# A minibinder against the BACK domain of galectin-3-binding protein

The target was the BACK domain of rat galectin-3-binding protein.

Target sequence: PLELYEYAQATGDSVLEDLCVQFLAWNFEPLTQAEAWLSVPNALIQALLPKSELAVSSELDLLKAVDQWSTATGASHGDVERLVEQIRFPMMLPQELFELQ

Starting binder sequence: GIQVIYFLDIKNNGSKDERRAYRPFDKALSKAGKVYLAHKRGKSKLSEAQVKRKMKRILRKAYRKMRKILKGKGLLFLVLVEKVIANV

In silico complex, binder last:
Amino acid sequence: PLELYEYAQATGDSVLEDLCVQFLAWNFEPLTQAEAWLSVPNALIQALLPKSELAVSSELDLLKAVDQWSTATGASHGDVERLVEQIRFPMMLPQELFELQ
Amino acid sequence: GIQVIYFLDIKNNGSKDERRAYRPFDKALSKAGKVYLAHKRGKSKLSEAQVKRKMKRILRKAYRKMRKILKGKGLLFLVLVEKVIANV
């Protein structure tokens, strides 16, 4: 499926591209556990994270997968910022952080 | 909040460099928290805008120390700290 996504993107086949993204979102957890996760293209992870059907067990697991990906691919600061914005976390209140004390 | 859970995971289970970087962040949270609580309890002469600027200054100073410790690693940690600063 990842190779098929790359083929669809390279050839401009947006219908096939969307189908690949949907399939990968449904199978997100095994994708993040596969060796291939560490070489997923930036465009693909950007398309995956906002999907409502994203199959992940916990938000912490999602953050860890993003951390592993960004480290492995050498993602830029801006790329990581954009990914975090796609995850749509509720904004923390300052007092929640101060309770870490 | 998930960000709190992530920061606690860094504190307890992070890499050596991440745990080292957590120390200036932790100190800054304590200092900024004191500024915040003094304002909320009516014990500060600062306006709300002045309190926010002071808190942001404290946290930005820690952020710069964290960047030096992490040496280009820990991008997610740093991005989430930036979100904390923006939300003050």

All structures and binding outcomes here were computed, not measured.

## Near the target's Glu59 and Lys64

Consider first isoleucine 2 to methionine with aspartate 9 to glutamate, which left predicted binding about the same. In the binder's N-terminal loop, Ile2 had rested against the target's Glu59, Leu60, Leu63 and Phe89, and methionine traded Leu60 for Ile87. On the binder's first helix, the longer Glu9 kept the salt bridge to the target's Lys64. Both edits conserved the local chemistry, and the starting design remained the incumbent.

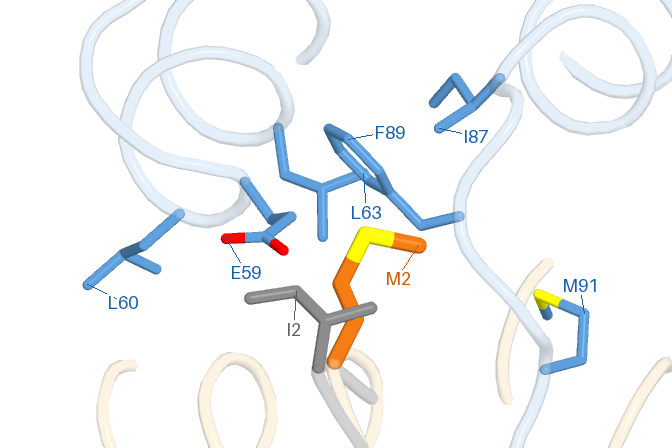
Isoleucine 2 to methionine, with the old side chain gray, the new one orange, and target residues including Glu59, Leu63, Ile87 and Phe89 blue. Only one of the repeated predictions is pictured each time, with dashes for its possible hydrogen bonds; the description keeps to bonds found in a majority of the models.

The next trial, isoleucine 2 to histidine, had no clear effect on modelled binding. Histidine hydrogen-bonded to the target's Glu59 but gave up Leu60, Leu63 and Phe89. The polar gain may have offset the hydrophobic loss, and the edit was not kept.

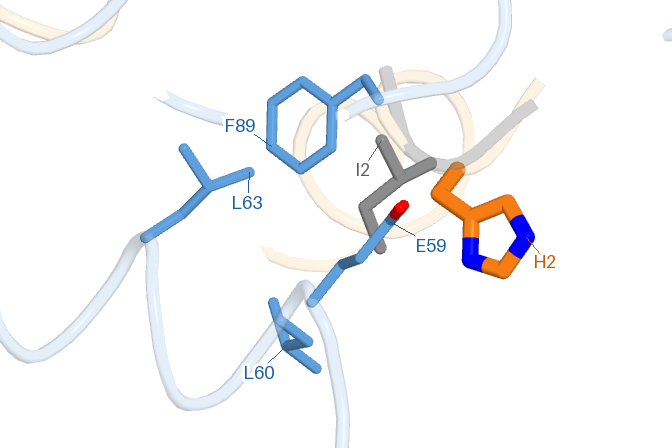
Isoleucine 2 to histidine beside the target's Glu59, Leu60, Leu63 and Phe89.

## Around the target's Phe98

With methionine 55 changed to glutamine, the binder's hold was predicted to tighten. Either side chain reached from the third helix to the target's Phe98. Elsewhere, the binder's Gln3 and Val88 picked up the target's Met91 and Pro94, while its Ile2, Phe7 and Asp26 lost interactions. These scattered shifts offered no clear explanation, but the Gln55 design became the incumbent.

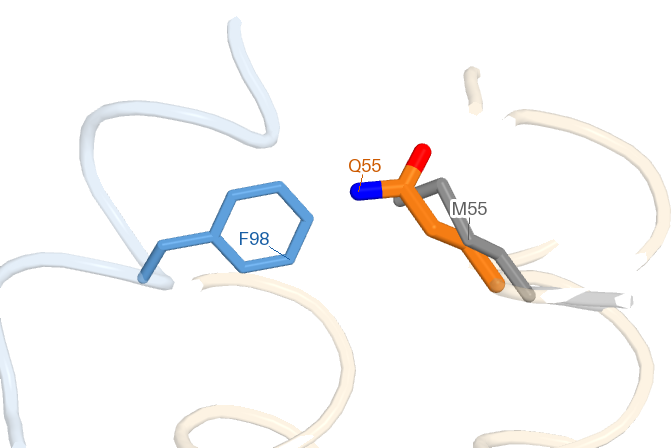
Methionine 55 to glutamine beside the target's Phe98.

Leucine 37 to lysine, together with valine 51 to serine, came out as enhancing computed affinity. On the binder's second helix, Leu37 had made no lasting contact, whereas lysine hydrogen-bonded to the backbone of the target's Phe98. Its long, flexible chain ends in an amine well suited to an exposed carbonyl. Position 51, on the third helix, had no consistent target partner before or after. The new bond was a plausible cause, though neither edit was tried alone, and both were carried forward.

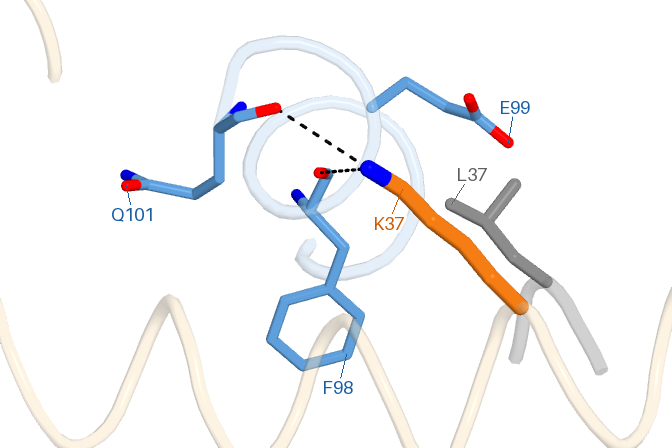
Leucine 37 to lysine with the target's Phe98, Glu99 and Gln101.

## Beside the target's Leu60

Take next isoleucine 5 to aspartate, which improved predicted binding. This first-helix position lay against the target's Leu60 with either residue, while the binder's Leu80 lost touch with the target's Met91. A carboxylate is an unlikely partner for leucine, and the contacts did not account for the gain. Asp5 joined the incumbent.

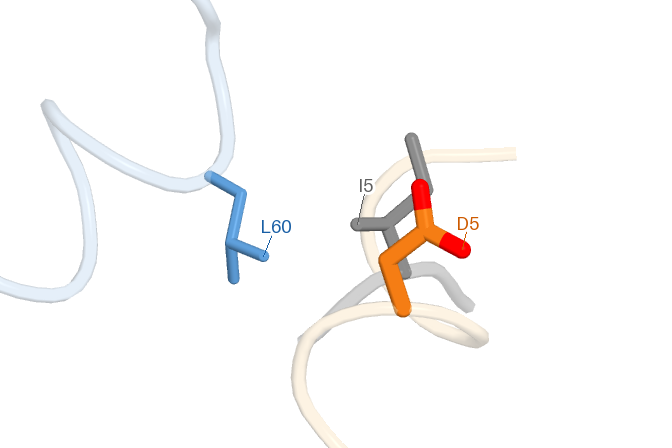
Isoleucine 5 to aspartate next to the target's Leu60.

## Along the binder's fourth helix

Serine 30 to leucine with valine 84 to leucine made no appreciable difference to the prediction. On the binder's second helix, Leu30 settled against the target's Gln101, which serine had only grazed, but the binder's Leu29 let go of both Gln101 and Phe98. On the fourth helix, Leu84 met the target's Pro94 and Leu97 just as valine had. The extra bulk seemed mostly to redistribute packing, and neither edit was retained.

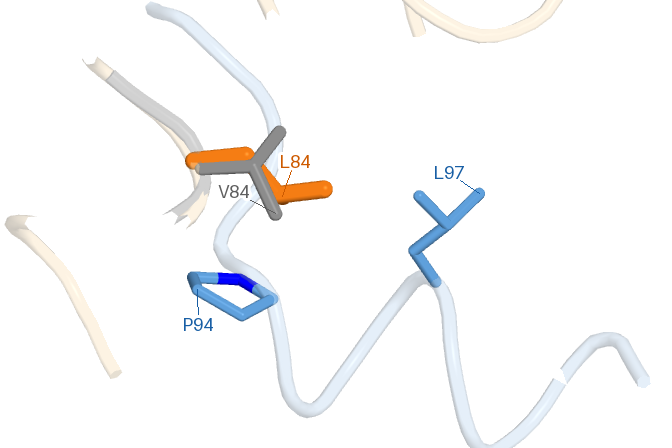
The binder's valine 84 to leucine, with the target's Pro94 and Leu97.

When glutamate 82 to asparagine was paired with valine 88 to proline, the modelled hold loosened. The binder's Glu82, on the fourth helix, had hydrogen-bonded to the target's His77, and the shorter asparagine did not. At the binder's C terminus, proline lost valine's packing against the target's Pro94 and merely brushed Leu93 and Gln95. Either loss could have mattered, and the incumbent stood.

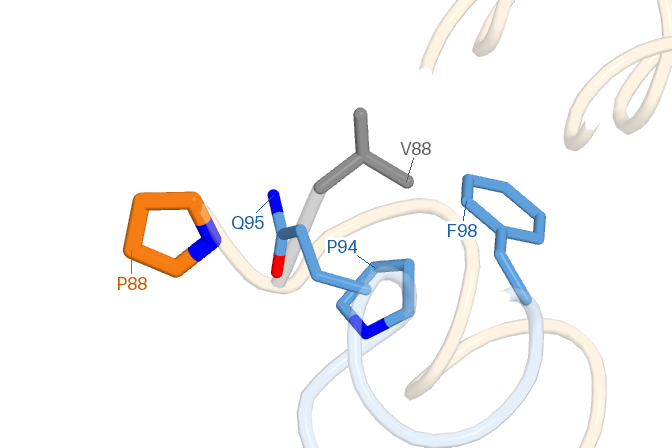
Valine 88 to proline near the target's Pro94, Gln95 and Phe98.

Valine 79 to phenylalanine sharply reduced computed affinity. From the fourth helix, valine had nestled among the target's His77, Val80, Glu81 and Val84. Phenylalanine lost Val80, and the binder's neighboring Leu75 came away from the target's His77. The ring was probably too large for a spot where the helices packed closely, and it was discarded.

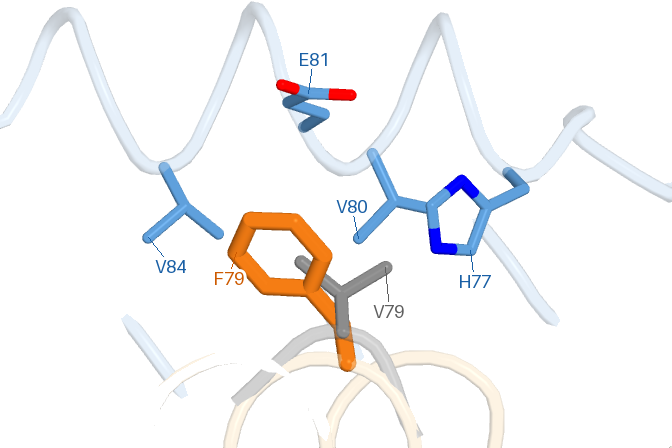
Valine 79 to phenylalanine among the target's His77, Val80, Glu81 and Val84.

## The binder's N terminus and the target's C terminus

Consider isoleucine 2 to histidine again, which on this incumbent improved predicted binding. Isoleucine had touched the target's Glu59, Leu63 and Phe89, whereas histidine now lay against Pro90 and Met92, both reasonable partners for a flat ring. In the earlier, neutral trial it had faced Glu59. The edits accumulated since then may have favored the new placement, so the value of histidine apparently depended on its background. His2 was carried forward.

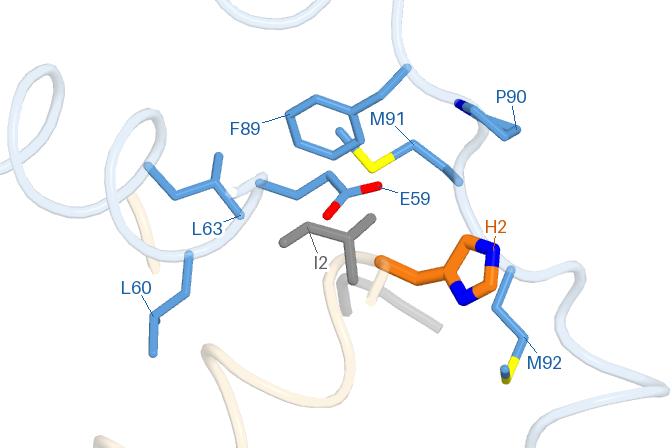
Isoleucine 2 to histidine with target residues including Glu59, Phe89, Pro90 and Met92.

Aspartate 26 to glutamine had essentially no effect on modelled binding. Both residues only skimmed the target's Gln101 from the second helix, so removing the charge presumably changed little at the interface. The incumbent kept Asp26.

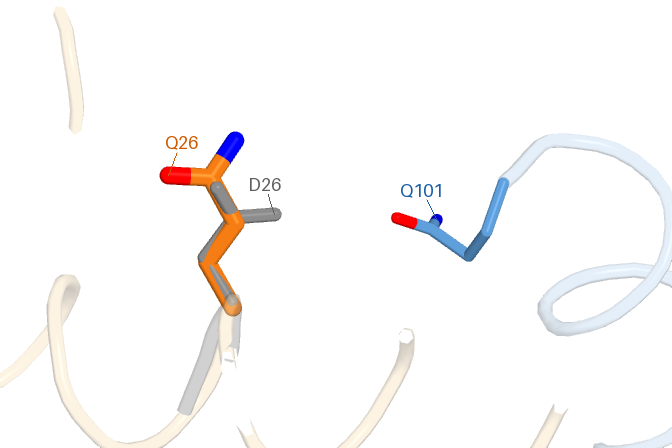
Aspartate 26 to glutamine near the target's Gln101.

With glutamine 3 changed to valine, the hold was predicted to weaken. At the start of the binder's first helix, Gln3 had lain along the target's Met91 and Met92 and hydrogen-bonded to the Met92 backbone. Valine's short, nonpolar side chain could not make that bond and scarcely reached the target's Phe89. New packing elsewhere against the target's Leu97 and Leu100 evidently fell short of compensating, and Gln3 stayed.

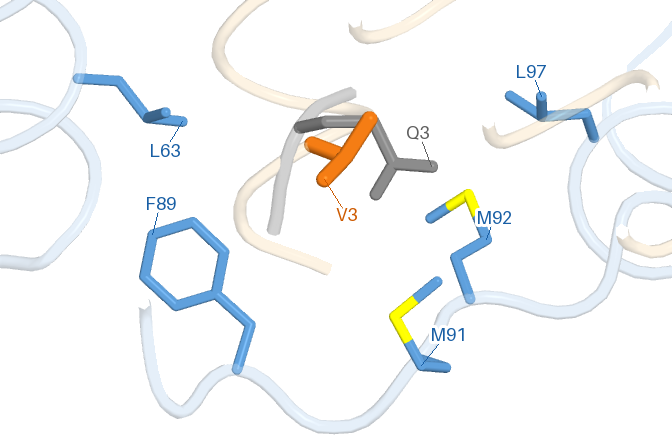
Glutamine 3 to valine with target residues including Phe89, Met91 and Met92.

## Against the target's Phe98 and His77

Leucine 29 to phenylalanine, combined with alanine 32 to valine, greatly lowered computed affinity. Both second-helix positions still touched the target's Phe98, with position 29 exchanging Gln101 for Leu97. However, the binder's Lys37 lost its bond to the Phe98 backbone, and its Lys40 lost a salt bridge to the target's Glu99. The added bulk may have displaced the helix, though the blame could not be divided between the edits. Both were dropped.

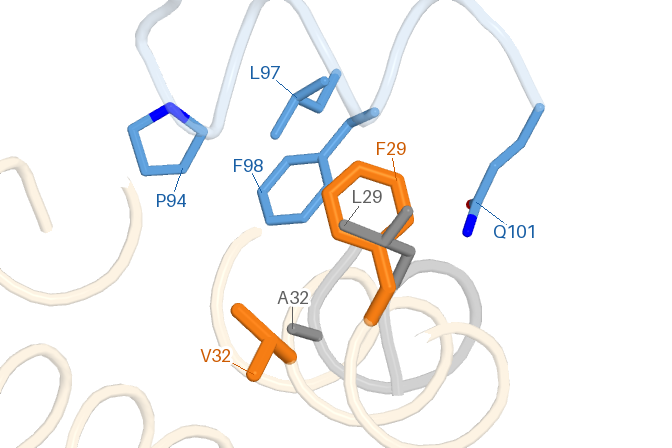
Leucine 29 to phenylalanine and alanine 32 to valine, with the target's Pro94, Leu97, Phe98 and Gln101.

Then came glutamate 82 to arginine, which worsened predicted binding. Reversing the charge removed a like-charge pairing with the target's Glu81, but arginine formed no salt bridge there and only leaned on His77. As with asparagine, the hydrogen bond to His77 disappeared, suggesting that it was worth more than relief from the repulsion. The binder kept Glu82.

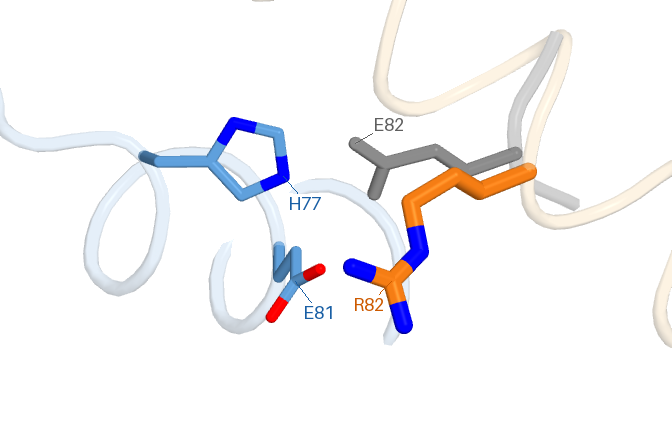
Glutamate 82 to arginine beside the target's His77 and Glu81.

Alanine 32 to methionine was unfavorable in the prediction. Methionine touched the target's Phe98, as alanine had, and found no new partner. Meanwhile the first helix's contacts shifted, and the binder's Gln3 lost its bond to the target's Met92 backbone. Taken with the trial that included valine here, this hinted that extra bulk at position 32 disturbed the binder's seating. Ala32 remained.

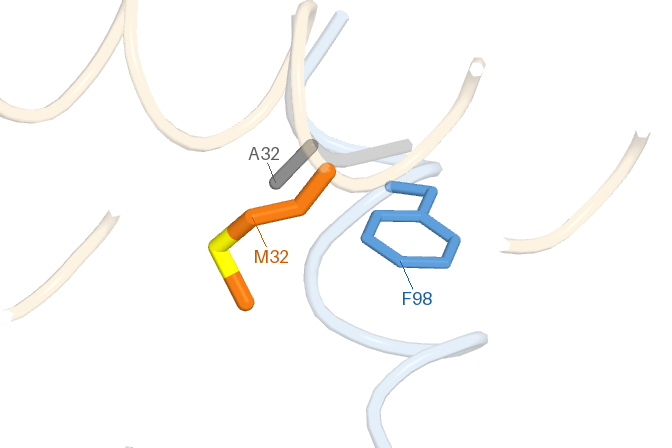
Alanine 32 to methionine beside the target's Phe98.

## Near the target's Leu97 and Gln101

With phenylalanine 7 changed to valine, the modelled hold became far weaker. On the first helix, Phe7 had made only glancing contact with the target's Leu97, and valine made none that lasted. That alone hardly explained so large a drop. The binder's Lys37 also lost its bond to the target's Phe98, and its Leu80 left the target's Val84, so the ring may have braced the binder's own helices. The incumbent was unchanged.

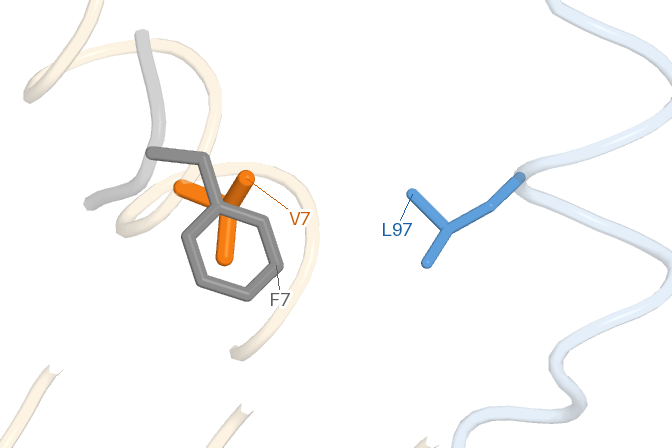
Phenylalanine 7 to valine near the target's Leu97.

Aspartate 26 to glutamate came out neutral for computed affinity. The longer acid lost even aspartate's faint contact with the target's Gln101, while the backbone of the binder's Val88 gained a hydrogen bond to the target's Gln95. As with glutamine, position 26 appeared to matter little, and the edit was not kept.

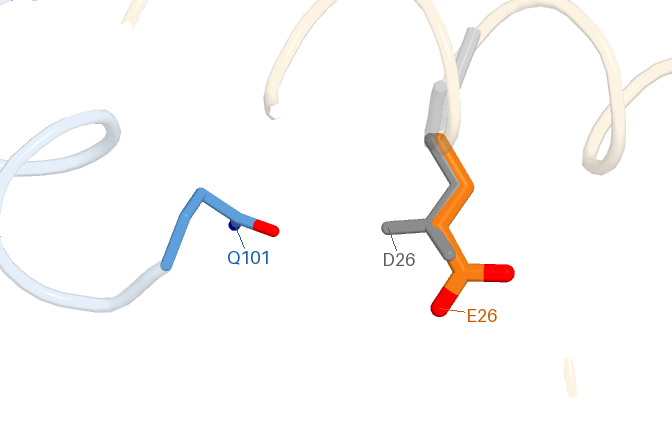
Aspartate 26 to glutamate near the target's Gln101.

## The whole interface

The best design carried isoleucine 2 to histidine, isoleucine 5 to aspartate, leucine 37 to lysine, valine 51 to serine and methionine 55 to glutamine. It was predicted to bind far better than the start, with a confidently modelled interface.

Final binder sequence: GHQVDYFLDIKNNGSKDERRAYRPFDKALSKAGKVYKAHKRGKSKLSEAQSKRKQKRILRKAYRKMRKILKGKGLLFLVLVEKVIANV

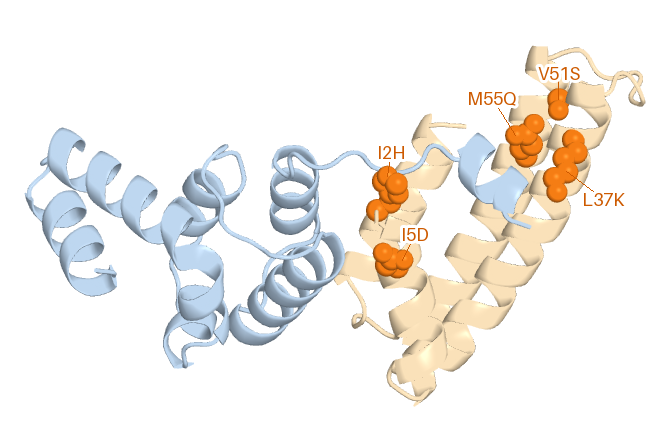
The final complex, with the target pale blue, the binder pale orange and the side chains that differ from the start as orange spheres.

The predictions favored modestly sized hydrophobic side chains against the target's helices. The binder's Val79 fitted between the target's His77 and Val84, flanked by its own Leu75, Leu76 and Leu80, while its Leu29 and Ala32 met the target's Phe98. Binder position 7 favored a large aromatic ring over valine, despite little direct contact.

Around that packing, the favored designs had polar side chains long enough to reach specific partners. The binder's Gln3 and Lys37 bonded to the target's backbone at Met92 and Phe98, and its Glu82 to the target's His77. Its Asp9, Lys40 and Lys83 formed salt bridges with the target's Lys64, Glu99 and Glu85. Asp5 and Gln55 were preferred on the binder for unclear reasons, His2 helped only in the later background, and position 26 tolerated each polar residue tried.

The predictions argued against enlarging binder position 79 or 32, the latter alone or together with 29. They also disfavored shrinking Phe7 or giving up the hydrogen bonds made by Gln3 and Glu82.